Tuning an antibody against a 2Fe-2S ferredoxin

The starting design is an antibody Fv that sits against a largely helical face of a 2Fe-2S ferredoxin from Euzebya. Every structure and outcome described here is computed, not measured.

Target sequence: MSADDETLTARARKARVDSMQRHVLVCTAGDCPSGEAVATAMKHGVALAGARDRIGVLETLCTSICKGDGATVVVYPEGTWYGSVDVELAERIVAEHLLDGQEISDEVFLRNPLGDPPSR

Starting design: VH: QVQLVQSGAEVKKPGASVKVSCKASGYTFTDALINWVRQATGQGLEWMGWIYPRNGFPGYAQKFQGRVTMTRNTSISTAYMELSSLRSEDTAVYYCARTDRKHRRIRLDYWGQGTTVTVSS VL: QSVLTQPPSVSAAPGQKVTISCSGSSSDLEDAYFSWYQQLPGTAPKLLIYDNNKRPSGIPDRFSGSKSGTSATLGITGLQTGDEADYYCGTRDYDQFLGLVFGGGTKLTVL

Structure prediction before any mutation:
Amino acid sequence: MSADDETLTARARKARVDSMQRHVLVCTAGDCPSGEAVATAMKHGVALAGARDRIGVLETLCTSICKGDGATVVVYPEGTWYGSVDVELAERIVAEHLLDGQEISDEVFLRNPLGDPPSR
Amino acid sequence: QVQLVQSGAEVKKPGASVKVSCKASGYTFTDALINWVRQATGQGLEWMGWIYPRNGFPGYAQKFQGRVTMTRNTSISTAYMELSSLRSEDTAVYYCARTDRKHRRIRLDYWGQGTTVTVSS
Amino acid sequence: QSVLTQPPSVSAAPGQKVTISCSGSSSDLEDAYFSWYQQLPGTAPKLLIYDNNKRPSGIPDRFSGSKSGTSATLGITGLQTGDEADYYCGTRDYDQFLGLVFGGGTKLTVL
Repeated sequence: MSADDETLTARARKARVDSMQRHVLVCTAGDCPSGEAVATAMKHGVALAGARDRIGVLETLCTSICKGDGATVVVYPEGTWYGSVDVELAERIVAEHLLDGQEISDEVFLRNPLGDPPSR
Repeated sequence: QVQLVQSGAEVKKPGASVKVSCKASGYTFTDALINWVRQATGQGLEWMGWIYPRNGFPGYAQKFQGRVTMTRNTSISTAYMELSSLRSEDTAVYYCARTDRKHRRIRLDYWGQGTTVTVSS
Repeated sequence: QSVLTQPPSVSAAPGQKVTISCSGSSSDLEDAYFSWYQQLPGTAPKLLIYDNNKRPSGIPDRFSGSKSGTSATLGITGLQTGDEADYYCGTRDYDQFLGLVFGGGTKLTVL
């Protein structure tokens, strides 16, 4: 094995991709100014909980879903979509869904899990 | 009907700690957040922080970071607020108050009766 | 940190109307939702208005709320001596995770 392969594994562990249990994707496209504030609030909450090793907040480009009244957010592995997300809902999503696995059901507009989890 | 019943009045010396309890009834304790708010005599309301009882995750107001600890015991539906390194300025009535999980907007819909904490030498 | 400014006191005669202002200092409050709390002498606060203008069950319709920009207003009509209380506005403190902030309170005297 080359030293470059070992370096990639070390970099992946620093980025915590091998310990993630749940991801939230936040659409931060330029047409949705709420997305940056939402992503910032979520990163702050995850850091406060000491959960950065198991919860990832990822920003994405999104040009077609946002209606201008908040950010669009999806949580995996559940495939739970939240719309019209503002900072107040974002912080609730962190505390309840990201940390505790409890969806905020009245705020969900779509569920689309990305296939069955492995049976291992 | 929702009720929050708090522990009784406390008298403490400077430098001590106080732990106030808040027992919930009339709802599922793990379905709402518990906030703590204090009020010095003749003064306004001051938010101290919250706890999410289901997993015990707390958030503290910056002013109290490092001196306050919020915990709970779900088996007896009780939340706790502990304030350490007490000084005379901590003399106040301490309230617990509930935030309903069903509503996105934070509001304090039910309050405990208050616990008077007096810090005097 | 957000600051909510209320007048220290207001007064009016029984049967009259008063308004209590709550002025926010931060542009973050343009989209915020305000609550109002009534604290009768010697008692805990009680939720009076939420979501700017909504009343919980049991609150009479002579209590009303509104919002304009970063400011909120509580209106009370048909004043009664039992309305003598301290009134607090409250909203999100967006500088703190799930944080709250209150106004300084307004003492209502019914003369």

Antibody residues carry HC (heavy chain) or LC (light chain), unlabelled residues belong to the target, and numbering is sequential along each chain. HC arginines pair with acidic D86, E88, E96, D100 and E107, while HC F57 and LC F97 cover a nonpolar patch including L48, A49, V94 and A95. Each mutant is built on, and compared with, the best design so far, called the template.

What does HC F57Y do?

Prediction: It is expected to be a much weaker binder. The phenylalanine rests on A49, A95 and L99, where an added hydroxyl may be costly to bury. The mutant has no reliable bound structure to confirm this.

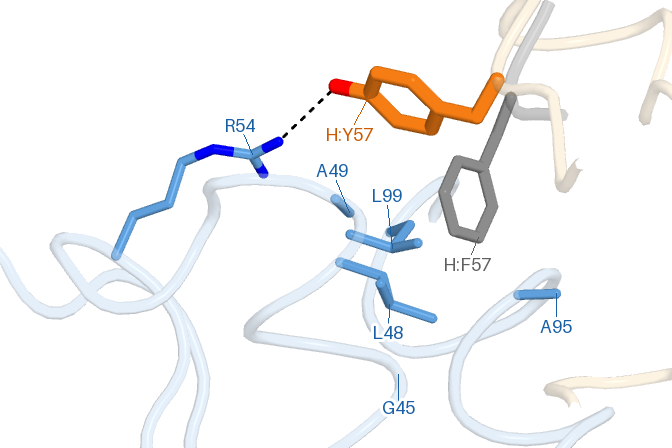
HC F57Y near A49, A95 and L99, with the old side chain gray, the new one orange and target residues blue. In every panel, a dashed line is a polar contact in that particular model; the text counts only contacts that most of the models share.

How about HC R105S with LC Y94F?

Prediction: Predicted affinity falls sharply, and the antibody's placement becomes uncertain. Serine cannot replace the salt bridges from HC R105 to D86 and E88, while LC Y94 loses its hydroxyl beside V87. Either could contribute.

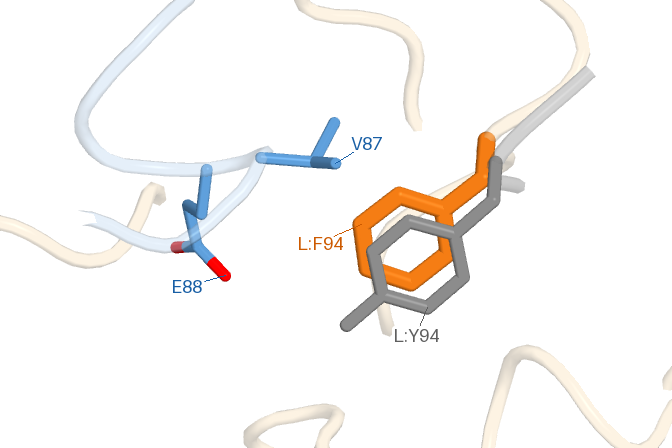
LC Y94F beside V87 and E88.

What if HC Y52E is paired with HC I106Q?

Prediction: The pair is predicted to be very harmful, and no convincing complex emerges. HC Y52 lies against A95, E96 and D100, so a glutamate there probably meets repulsion. HC I106 bonds to E88 through its backbone, making its mutation harder to interpret.

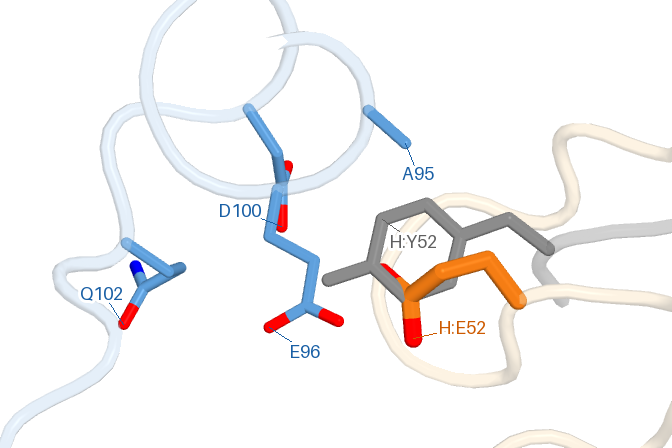
HC Y52E near A95, E96 and D100.

What happens with HC L33Y?

Prediction: Predicted affinity rises greatly. The leucine makes no consistent contact, whereas tyrosine presses against E96 and hydrogen bonds to it, apparently supplying both reach and a donor suited to a carboxylate. This mutant becomes the template.

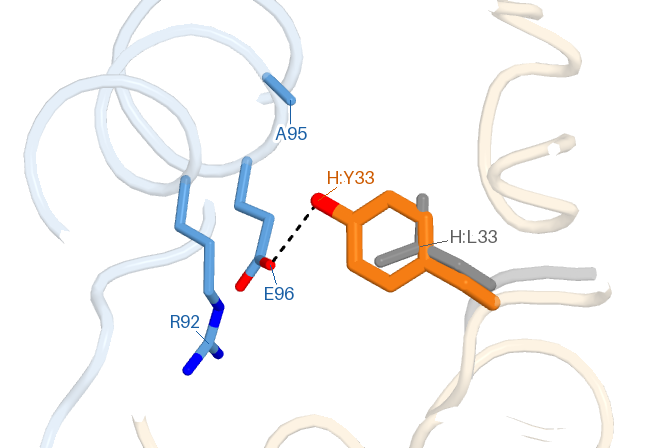
HC L33Y near R92, A95 and E96.

How do HC N55R and LC L98K fare together?

Prediction: A much weaker binder is expected, with no dependable placement. HC N55 touches D100 and LC L98 touches E91, so positive charges look plausible. Perhaps the longer side chains fit poorly, but the contacts do not settle it.

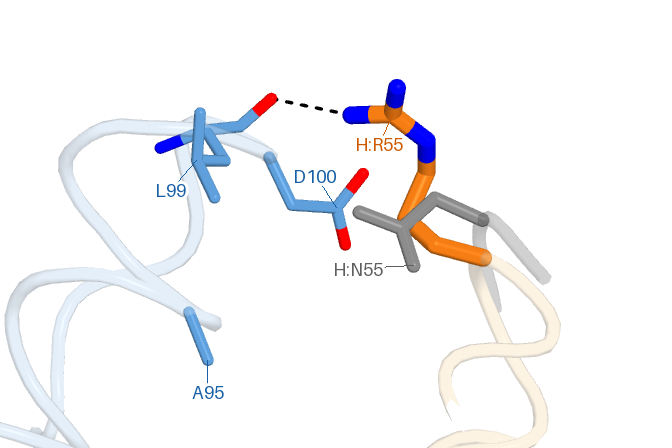
HC N55R near A95, L99 and D100.

What about HC P58K with LC R92K?

Prediction: The pair is predicted to be helpful, and both mutations join the template. HC K58 only grazes L48, where proline had no lasting contact, and LC K92 keeps the arginine's salt bridge to E91. Nearby, HC N55 gains a hydrogen bond to the A95 backbone and HC F57 reaches L48. The loop may settle better, though neither mutation can be credited alone.

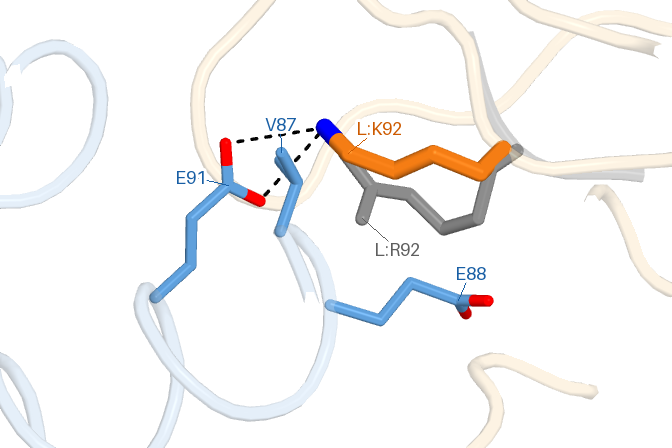
LC R92K beside V87, E88 and E91.

What follows from HC F57H plus LC F97K?

Prediction: Predicted affinity falls steeply, leaving no trustworthy bound structure. Both phenylalanines cover the nonpolar patch around L48, which polar replacements probably suit poorly.

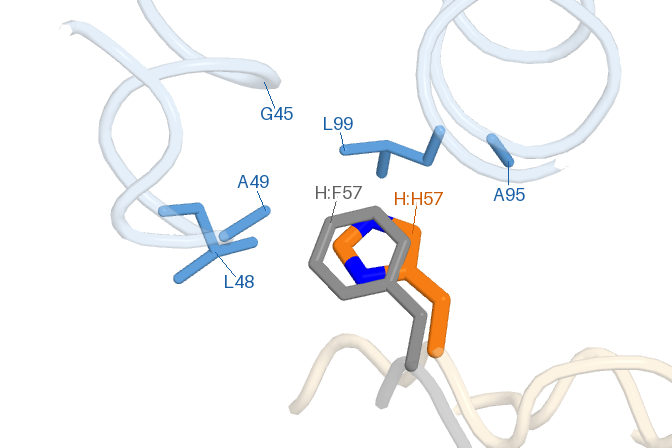
HC F57H near L48, A49, A95 and L99.

How does HC R101E fare?

Prediction: It is predicted to be very harmful, and the binding arrangement is unresolved. The arginine sits near the like charge of R92 but forms a salt bridge with E96. Reversing its charge likely turns that attraction into repulsion.

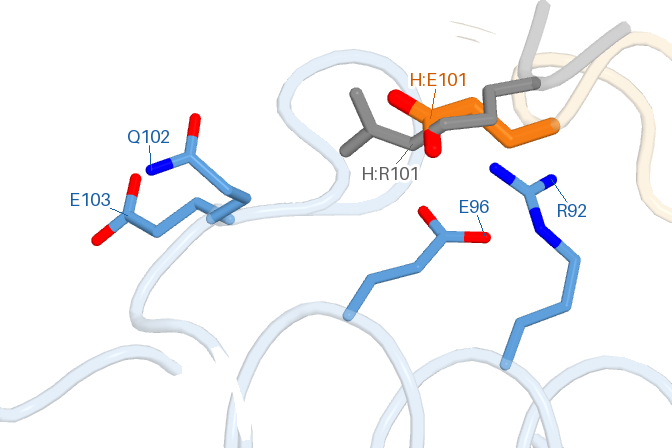
HC R101E laid onto the template's pose, near R92, E96 and E103.

What do HC H103Y and LC Y94F do?

Prediction: They are predicted to be harmless, without clear gain, so the template stays. The bond from HC position 103 to R92 uses the backbone and survives, and LC F94 still touches V87. This hints that HC R105S drove the earlier loss alongside LC Y94F.

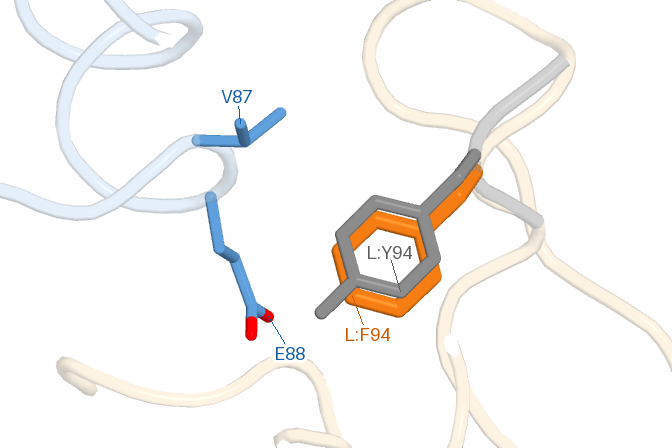
LC Y94F next to V87 and E88.

And HC R105H?

Prediction: Predicted affinity holds about level, and the template is unchanged. Salt bridges to D86 and E88 give way to a hydrogen bond and close contact with E88, which seem to compensate.

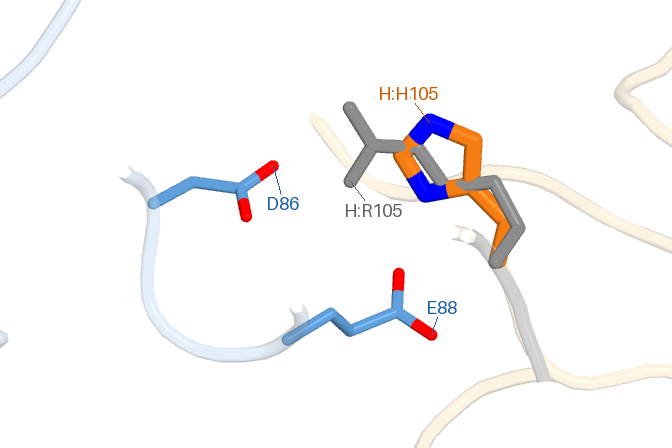
HC R105H beside D86 and E88.

What if HC F57W accompanies LC F97K?

Prediction: This is expected to be a far weaker binder. Tryptophan keeps A49, A95 and L99 but loses L48. Lysine gains a hydrogen bond to H44 and a salt bridge to E91, yet leaves G45 and V94. The new polar bonds apparently cannot repay the lost nonpolar fit.

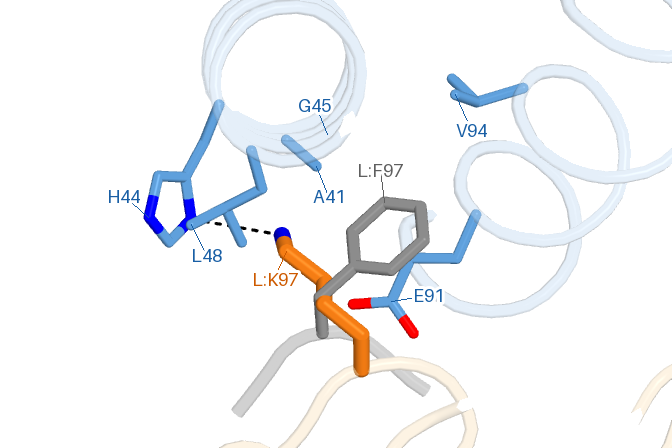
LC F97K near H44, L48, E91 and V94.

How about LC Y94H with LC L98F?

Prediction: Expected binding is about the same, so neither is kept. Histidine still meets V87. LC F98 retains the backbone bond to E91 and spreads onto R92 and A95, without evident benefit.

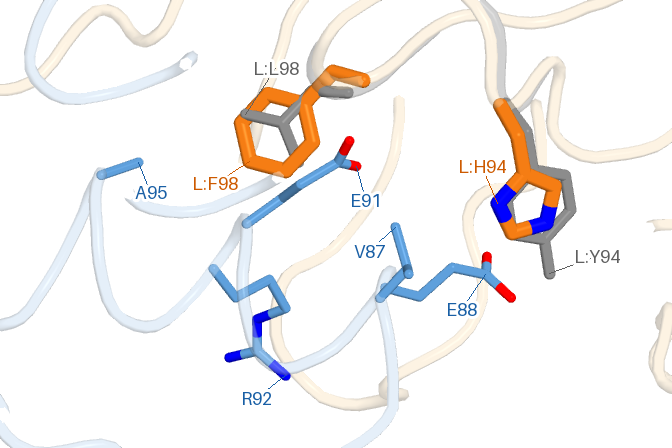
LC L98F and LC Y94H near V87, E91, R92 and A95.

What happens with HC Y52P and HC R105H?

Prediction: Predicted affinity falls a long way. HC R105H alone was neutral, which points to the proline. It gives up the tyrosine's contacts with E96 and D100, and neighbouring HC R54 loses its salt bridge to D100.

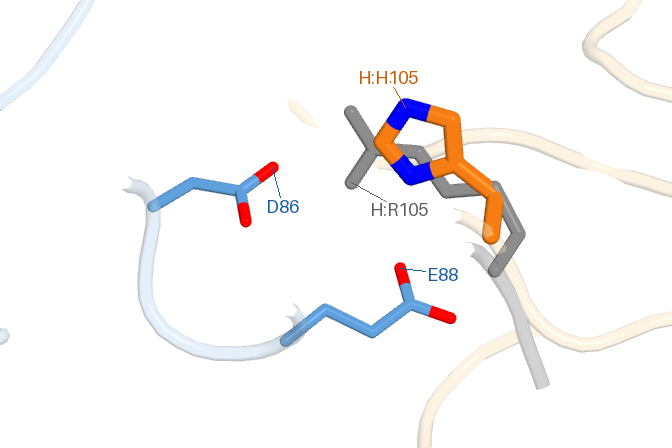
HC R105H with D86 and E88.

What does HC R104N do alongside LC K92R?

Prediction: The pair is predicted to be harmful. Asparagine still touches L89 but loses salt bridges to D86 and E107 and a hydrogen bond to the S84 backbone. That seems the likelier cause, as LC R92 keeps the lysine's contacts, though the two are not separated.

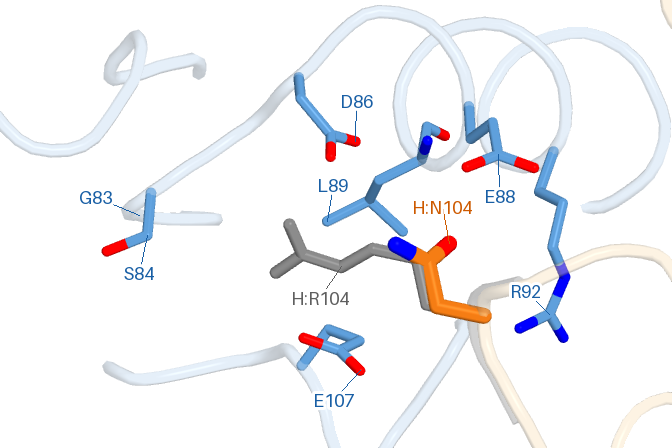
HC R104N near S84, D86, L89 and E107.

How do HC N55K and LC F97V fare?

Prediction: A weaker binder is expected. Lysine trades the hydrogen bond to A95 for a salt bridge with D100, and valine picks up H44 but loses V94. HC F57 also slips off L48, A49 and A95, suggesting poorer coverage of the nonpolar patch.

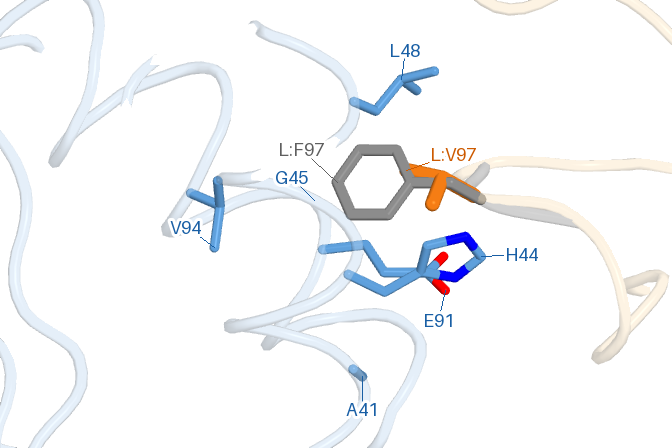
LC F97V near H44, L48, E91 and V94.

The best design overall carries HC L33Y, HC P58K and LC R92K. Its interface is confidently modelled, and it is expected to be a much stronger binder than the start.

Final design: VH: QVQLVQSGAEVKKPGASVKVSCKASGYTFTDAYINWVRQATGQGLEWMGWIYPRNGFKGYAQKFQGRVTMTRNTSISTAYMELSSLRSEDTAVYYCARTDRKHRRIRLDYWGQGTTVTVSS VL: QSVLTQPPSVSAAPGQKVTISCSGSSSDLEDAYFSWYQQLPGTAPKLLIYDNNKRPSGIPDRFSGSKSGTSATLGITGLQTGDEADYYCGTKDYDQFLGLVFGGGTKLTVL

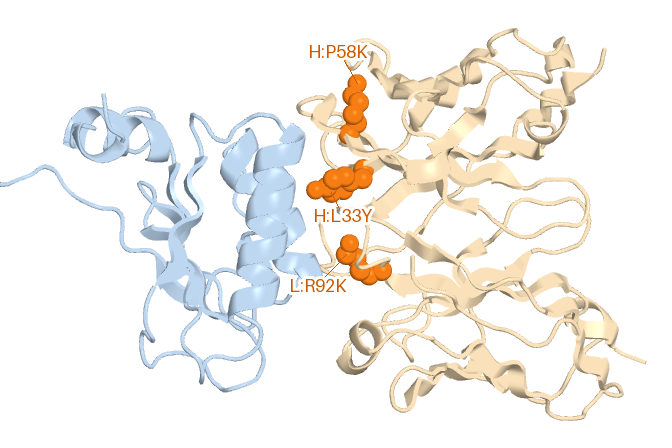
The final complex, with the target pale blue, the antibody pale orange and the mutated side chains as orange spheres.

Against this target, the predictions favor a binder that serves both its acidic surface and its nonpolar patch. The acids suit tyrosines at HC 33 and 52, arginines at HC 54, 101 and 104, and arginine or histidine at HC 105. Lysines at HC 58 and LC 92 are favored as a pair. The patch does best with phenylalanines at HC 57 and LC 97, while HC 103, LC 94 and LC 98 tolerate the ring-bearing replacements tried. The predictions argue against placing acids near E96 and D100, putting proline at HC 52, or trading nonpolar coverage for polar groups, even when those groups find a salt bridge.